# Sequence variants of a nanobody designed against RsfS

The target was the ribosomal silencing factor RsfS from Aquificota.

Target sequence: MATIEKLKTALQAASDKKAEEPVILDLRKLSALADFFLIISSSSDIHGRTIADEITKRLKEKGTIPLSVEGYDLGNWILIDYGDIIIHIFRPETRELYGLENLWIDAPRIEPVELLK

Starting nanobody, numbered sequentially along the chain: QVQLQESGGGLVQAGGSLRLSCAASGRLFILQDAGWYRQAPGKEREFVATIRATGTTDYADSVKGRFTISRDNAKNTVYLQMNSLKPEDTAVYYCAAELLVLASGDYRSADRYQYWGQGTQVTVSS

This is the structural model for those sequences.
């Protein structure tokens, strides 16, 4: 499955489950860790798990399984690693504390509306 | 999944220096906080130093100014430079890592860390 198609599928799943404040970081020229980060906020631990479940369900239906899922049980930061994309589902306070977007402040951003149908 | 392996321990005279290394396996280590803890015989494991994925550091008062924690993400490695060593620094030193950042303020607690190395012995002779 092409990287951009994975990203679109994940973003659509998150949007349909009312994920908040999506940010897409393009890391292709900055890091070997992944091509893209999708960073989103949840309103609760349960909401974060709901978003994670929908993302993994839709990608699995298209034949894509994550390399790992971290932090699912606690829910304040759920990390879904697909290799070429990494999806971060944060509670807002944890998102601010960790500052992941500031760590790659020079990364180009992809506008979420450009990927949604 | 992270596996950690410490190295660089040994015997050194008081006032000397050692550099400990913690080599990590796992592609997510660059996103993890890491720390050094130590345990002397008959004592509980105690906090030495921590470094966040963002580079922010913290130190136990007993080592501040003498020890420096750093990381090299290209090598997946965390270091502890130990200068002005004292006999009371004698312990087994453990590297630890944690992917999740807890909202609580107890960043020094060993209970926050999920991954641990097997330890390396540091012995400081008088």
């Amino acid at each position: 499955m092409a990287t951009i198609e994975k990203l679109k599928t994940a973003l659509q799943a998150a949007s349909d489950k009312k994920a908040e404040e999506p940010v897409i970081l393009d890391l292709r020229k900055l890091s070997a860790l992944a091509d893209f980060f999708l960073i989103i906020s949840s309103s609760s631990d349960i909401h974060g798990r709901t978003i994670a479940d929908e993302i993994t369900k839709r990608l699995k239906e298209k034949g894509t399984i994550p390399l790992s899922v971290e932090g699912y049980d606690l829910g304040n930061w759920i990390l879904i690693d697909y290799g070429d994309i990494i999806i971060h589902i944060f509670r807002p306070e944890t998102r601010e504390l960790y500052g992941l977007e500031n760590l790659w402040i020079d990364a180009p951003r992809i506008e979420p509306v450009e990927l949604l149908k | 999944q992270v596996q950690l392996q410490e190295s660089g321990g040994g015997l050194v005279q008081a006032g000397g220096s050692l550099r400990l290394s913690c080599a990590a396996s796992g592609r997510l280590f660059i996103l993890q906080d890491a720390g050094w803890y130590r345990q002397a015989p008959g004592k509980e494991r105690e906090f030495v130093a921590t470094i966040r994925a963002t580079g922010t550091t913290d130190y136990a008062d007993s080592v501040k100014g003498r020890f420096t924690i750093s990381r090299d993400n290209a090598k997946n490695t965390v270091y502890l430079q130990m200068n002005s060593l004292k006999p009371e620094d004698t312990a087994v030193y453990y590297c630890a890592a944690e992917l999740l950042v807890l909202a609580s303020g107890d960043y020094r607690s060993a209970d926050r860390y999920q991954y641990w190395g097997q330890g390396t012995q540091v012995t400081v002779s008088s």

All structures, and the effect of every swap, were inferred from computational predictions rather than measured.

## 1. L28R and D33R

The first candidate combined two CDR1 swaps, L28R and D33R. Binder Leu28 had rested against target Leu79, while binder Asp33 had only grazed target Tyr98. The pair ranked lower than the starting design and was dropped. No reliable pose emerged. A charge beside nonpolar Leu79 may have been costly, but the two effects could not be separated.

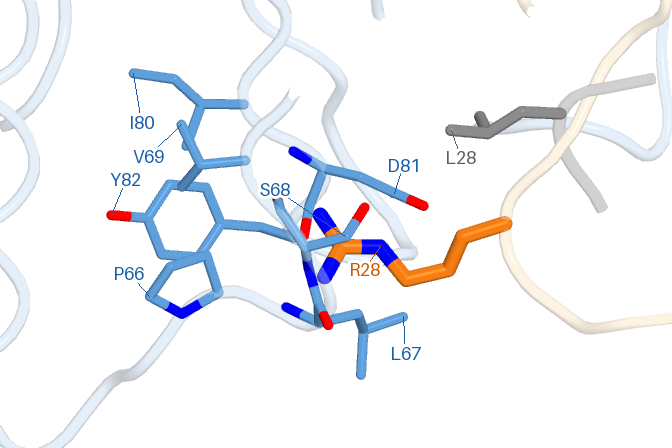
L28R overlaid on the earlier pose near target Leu67, Ser68 and Asp81, with the old side chain gray, the new one orange and target residues blue. Here and below, any dashes link polar atoms that lie close in one sampled model; the text follows the consensus of the predictions, so the two can differ.

## 2. L28W

L28W placed tryptophan where the binder's leucine had met Leu79, on a target strand. This candidate underperformed the starting design in silico and could not be placed with confidence. Although hydrophobic, the indole was probably too bulky for a site suited to leucine.

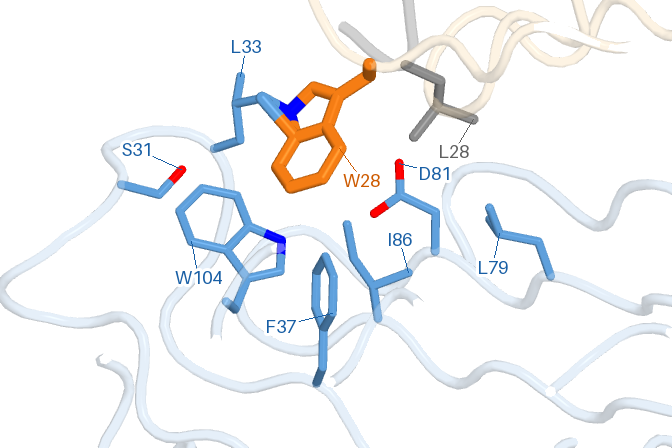
L28W among target Leu33, Phe37, Leu79 and Ile86.

## 3. A53F

In CDR2, A53F enlarged an alanine that lay against target Tyr98. The swap was predicted to stabilize the complex and gave the best design so far. Phe53 reached target Trp77 as well as the helical residues Tyr98, Leu100 and Leu103. Its ring likely covered hydrophobic surface beyond the reach of a methyl group.

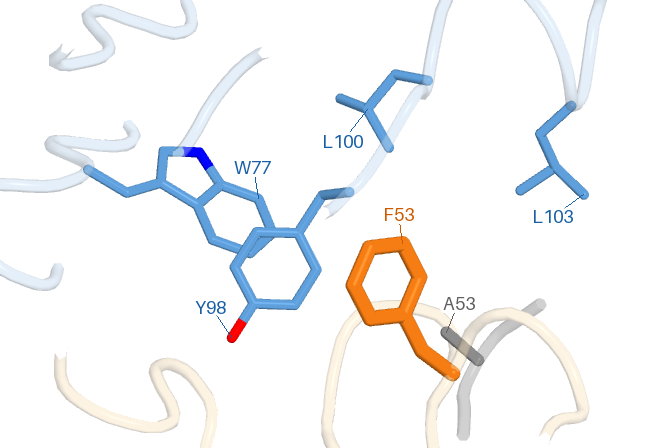
A53F with target Trp77, Tyr98, Leu100 and Leu103.

## 4. L28I

L28I exchanged the binder leucine contacting target Leu79 for its isomer. The change was computed to be unfavorable relative to the A53F design, and it left the pose uncertain. Isoleucine matches leucine in size but branches nearer the backbone, which suggested that shape mattered here.

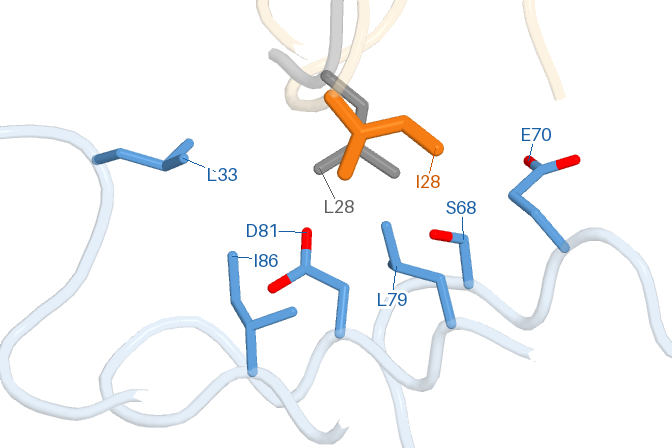
L28I beside target Leu33, Leu79 and Ile86.

## 5. L102Y

The CDR3 swap L102Y replaced a leucine that had no consistent contact with RsfS. The candidate outperformed the best design so far in silico, so Tyr102 was carried forward with Phe53. The tyrosine lay against target Glu70 and formed a hydrogen bond with it. That bond, which a leucine side chain cannot offer a carboxylate, plausibly explained the gain.

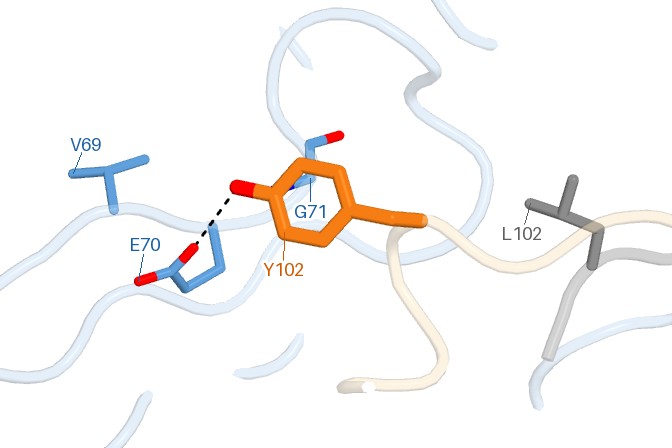
L102Y near target Val69, Glu70 and Gly71, with the earlier binder overlaid on the new pose.

## 6. L28V

L28V shortened the binder side chain that met target Leu79. It was predicted to weaken binding sharply, and no dependable pose was found. Valine, smaller than leucine and branched like isoleucine, probably could not reproduce the original fit.

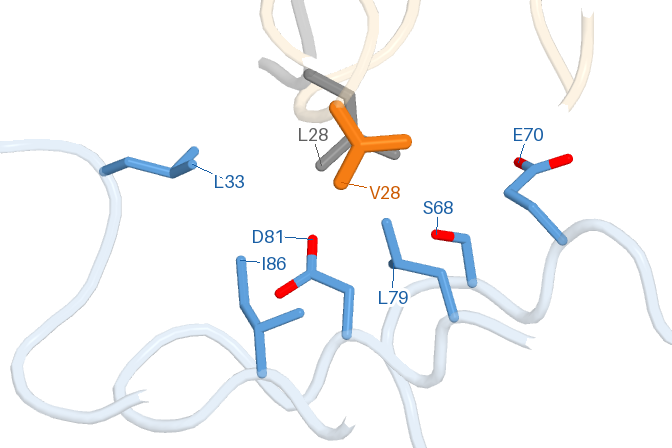
L28V near target Leu33, Leu79 and Ile86.

## 7. F53A

F53A removed the binder ring that contacted target Trp77, Tyr98, Leu100 and Leu103. The reversion ranked lower, and Phe53 stayed. Alanine only brushed Tyr98 and Leu103, and a new contact between binder Ile30 and target Trp104 apparently did not compensate. The ring thus seemed to help with or without Tyr102.

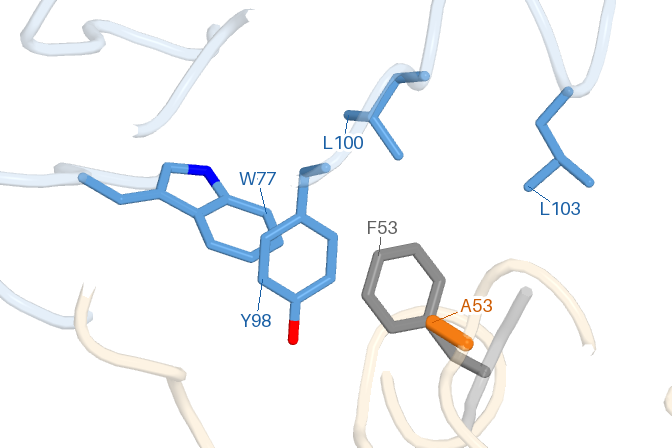
F53A facing target Trp77, Tyr98, Leu100 and Leu103.

## 8. L99Y

In CDR3, L99Y put tyrosine in place of a leucine resting on target Glu70. This swap was predicted to destabilize the complex. Tyr99 still met Glu70, and binder Leu28 gained contact with target Asp81, but binder Val101 lost contact with target Trp77. The larger ring may have disturbed the fit of the loop.

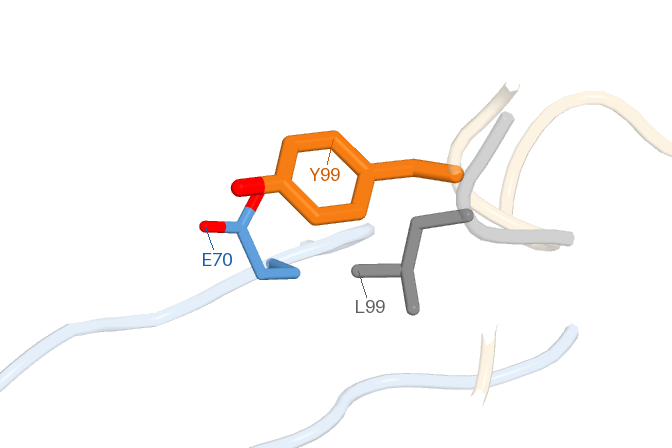
L99Y beside target Glu70.

## 9. Y102W

Y102W replaced the binder tyrosine that lay against target Glu70 and hydrogen-bonded to it. In silico, the candidate underperformed the best design so far. Trp102 made neither interaction and only skimmed target Thr94. Aromatic character alone therefore seemed insufficient, consistent with a role for the tyrosine hydroxyl.

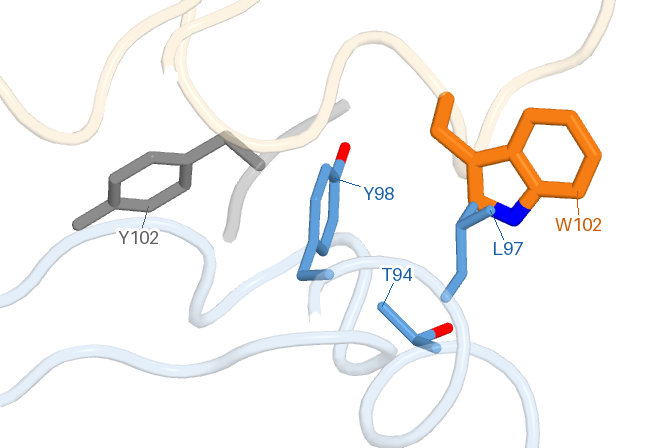
Y102W near target Thr94, Leu97 and Tyr98, with the earlier binder overlaid on the new pose.

## 10. L28E

L28E introduced a carboxylate where the binder's leucine had touched target Leu79. The candidate ranked far lower, with no trustworthy pose. Burying a charge against leucine is generally costly, and nearby target Asp81 may have added repulsion.

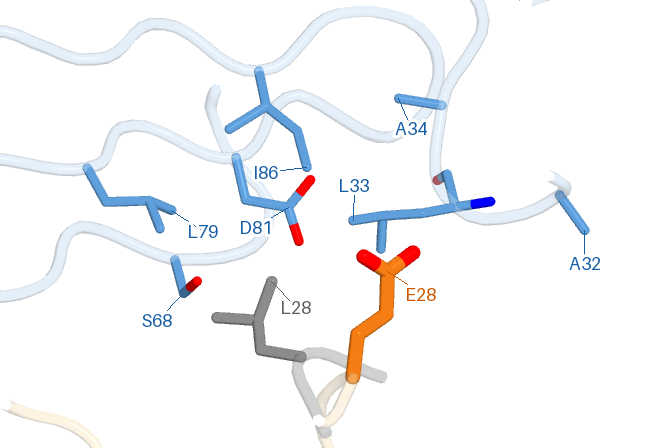
L28E overlaid on the earlier pose near target Leu33, Leu79 and Asp81.

## 11. L28K

L28K gave the same binder position, opposite target Leu79, a positive charge. It was computed to be strongly unfavorable, and the binder's placement was unresolved. Since both charges fared badly, losing leucine's close nonpolar fit was a likelier explanation than repulsion alone.

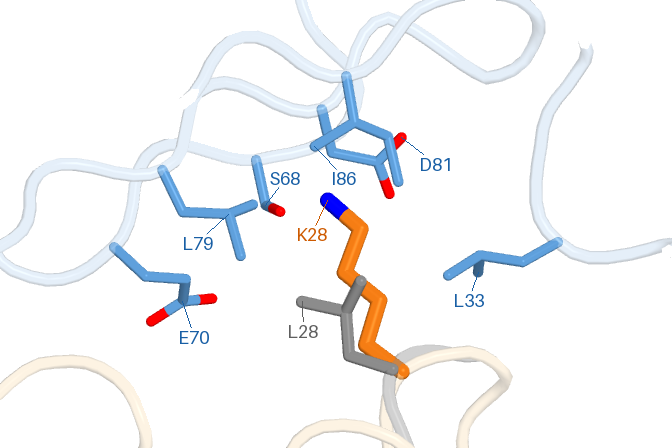
L28K overlaid on the earlier pose near target Glu70, Leu79 and Asp81.

## 12. R27K

R27K changed a CDR1 arginine that lay against target Asp81, formed a salt bridge with it, and hydrogen-bonded to the backbone of target Leu33 and Gly83. The swap was predicted to destabilize the complex greatly, and no reliable arrangement remained. Lysine kept the charge, but its single amine probably could not span the partners reached by arginine's broad guanidinium group.

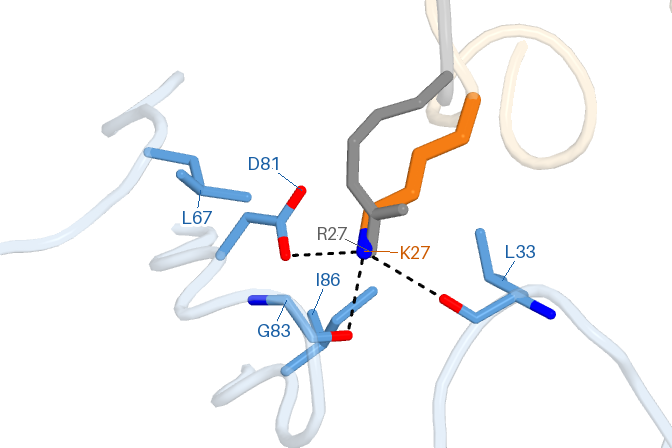
R27K with target Leu33, Asp81 and Gly83.

## 13. R27S

R27S substituted serine for the binder arginine linking target Asp81, Leu33 and Gly83. This candidate underperformed by a wide margin in silico and lacked a credible pose. Short and neutral, serine could not form the salt bridge and presumably fell short of the backbone groups.

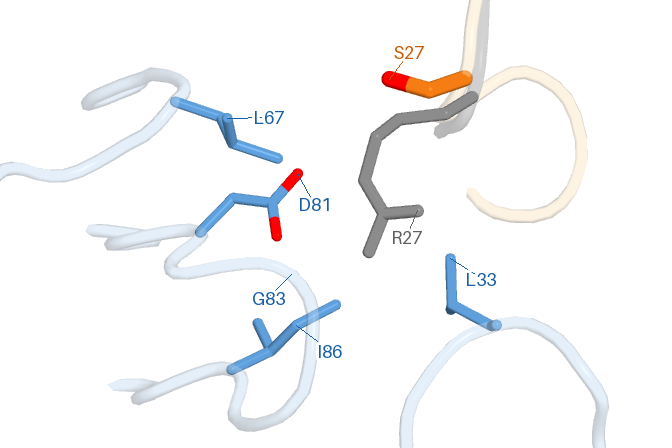
R27S overlaid on the earlier pose near target Leu33, Asp81 and Gly83.

## 14. R52L and L99I

R52L in CDR2 was paired with L99I in CDR3. Binder Arg52 had made marginal contact with target Tyr98, and binder Leu99 had rested on target Glu70. Together the swaps were predicted to weaken binding, and neither was kept. Leu52 had no persistent target contact, while Ile99 still met Glu70. These small differences did not explain the result or single out either swap.

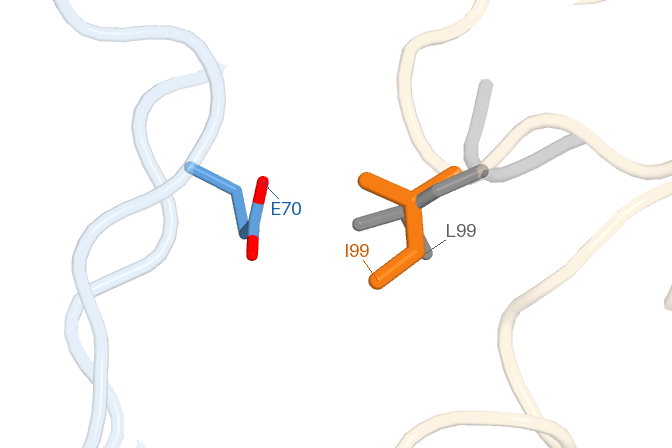
L99I next to target Glu70.

## 15. I30A

I30A trimmed a CDR1 isoleucine that sat against Leu33 in a target loop. The candidate ranked far higher and became the best design so far. Ala30 scarcely reached Leu33, and binder Val101 gained contact with target Leu79. Binder Arg27 lost its packing against target Asp81, though not the salt bridge, and binder Phe53 lost contact with target Trp77 and Leu100. Removing bulk may have let the loops settle more comfortably, but the contacts alone did not account for so large a gain.

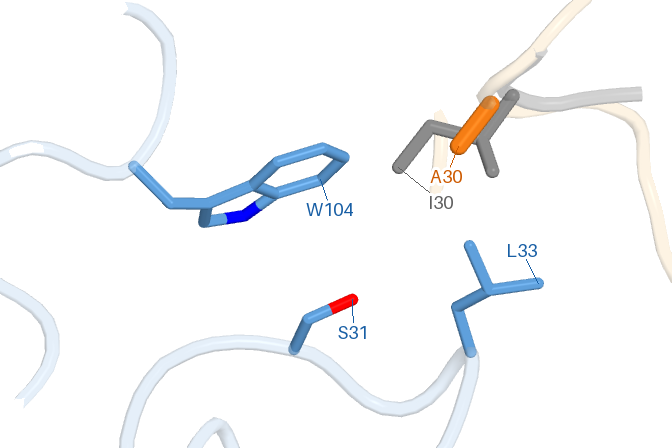
I30A near target Ser31, Leu33 and Trp104.

## 16. L28I and L99V

L28I and L99V altered the binder leucines that touched target Leu79 and Glu70, respectively. The combination was computed to be highly unfavorable and was set aside. Ile28 met both target residues and Val99 still met Glu70, but the pose shifted. Binder Phe53 regained target Trp77 and Leu100, and binder Tyr115 hydrogen-bonded to Glu70. Meanwhile, binder Arg27, Leu100 and Val101 lost their respective contacts with target Leu67, Tyr98 and Glu70. Branching near the backbone may have changed how the loops sat, in keeping with L28I alone, although each swap's share was unknown.

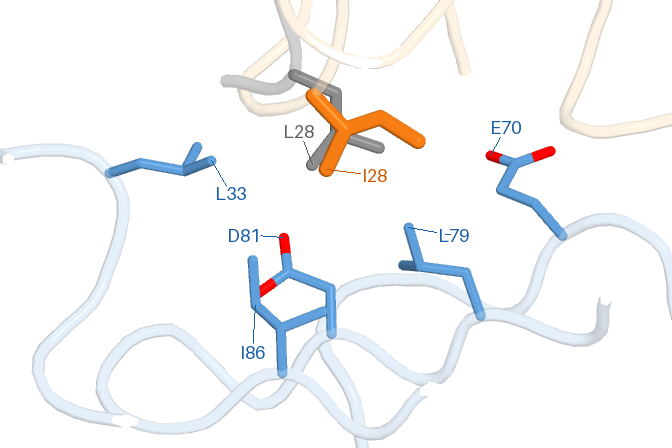
L28I with target Leu33, Glu70 and Leu79.

## 17. E98V and Y107V

E98V and Y107V replaced two CDR3 residues, neither in sustained contact with RsfS. The pair was predicted to strengthen binding, and both swaps were retained. Neither valine engaged the target consistently, so contacts did not explain the improvement. An effect on loop conformation was possible, but could not be assigned to either swap.

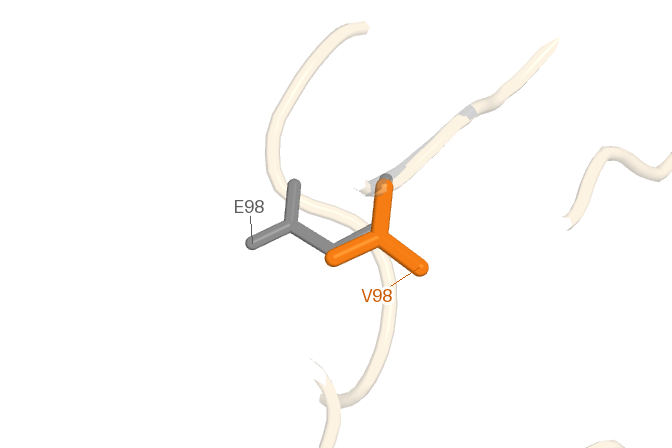
E98V, with no target residue close enough to be drawn.

## The best design and what the predictions favored

The best design overall carried I30A, A53F, E98V, L102Y and Y107V. It ranked far higher than the starting nanobody, and its interface was predicted with confidence.

Final sequence: QVQLQESGGGLVQAGGSLRLSCAASGRLFALQDAGWYRQAPGKEREFVATIRFTGTTDYADSVKGRFTISRDNAKNTVYLQMNSLKPEDTAVYYCAAVLLVYASGDVRSADRYQYWGQGTQVTVSS

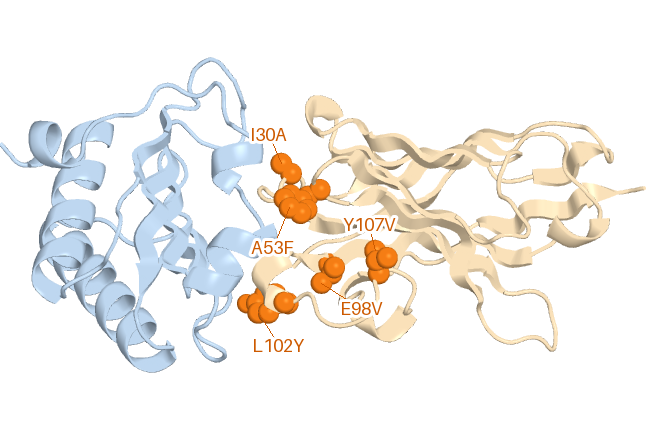
The final complex, with RsfS pale blue, the nanobody pale orange and side chains that differ from the start as orange spheres.

In CDR1, the predictions favored arginine at position 27, pairing with target Asp81 and hydrogen-bonding to the backbone of target Leu33 and Gly83. They preferred leucine at 28 against target Leu79, and alanine over isoleucine at 30. In CDR2, they favored an aromatic ring at 53 against target Tyr98 and Leu103.

In CDR3, the preferred residues were leucine at 99, resting on target Glu70, and tyrosine at 102, hydrogen-bonding to Glu70 and the backbone of target Gly71. Valines at 98 and 107 were favored as a pair. Binder Leu31, Leu100 and Val101 together supplied hydrophobic contacts with target Leu33, Trp77, Leu79, Tyr98 and Trp104, but were never varied.

The predictions argued against lysine or serine at 27, and against charge, extra bulk or branching near the backbone at 28. They also disfavored alanine at 53, tyrosine at 99 and tryptophan at 102. At positions 27, 28 and 102, even swaps within a chemical class ranked lower, which suggested that this surface called for side chains matched in shape as well as chemistry.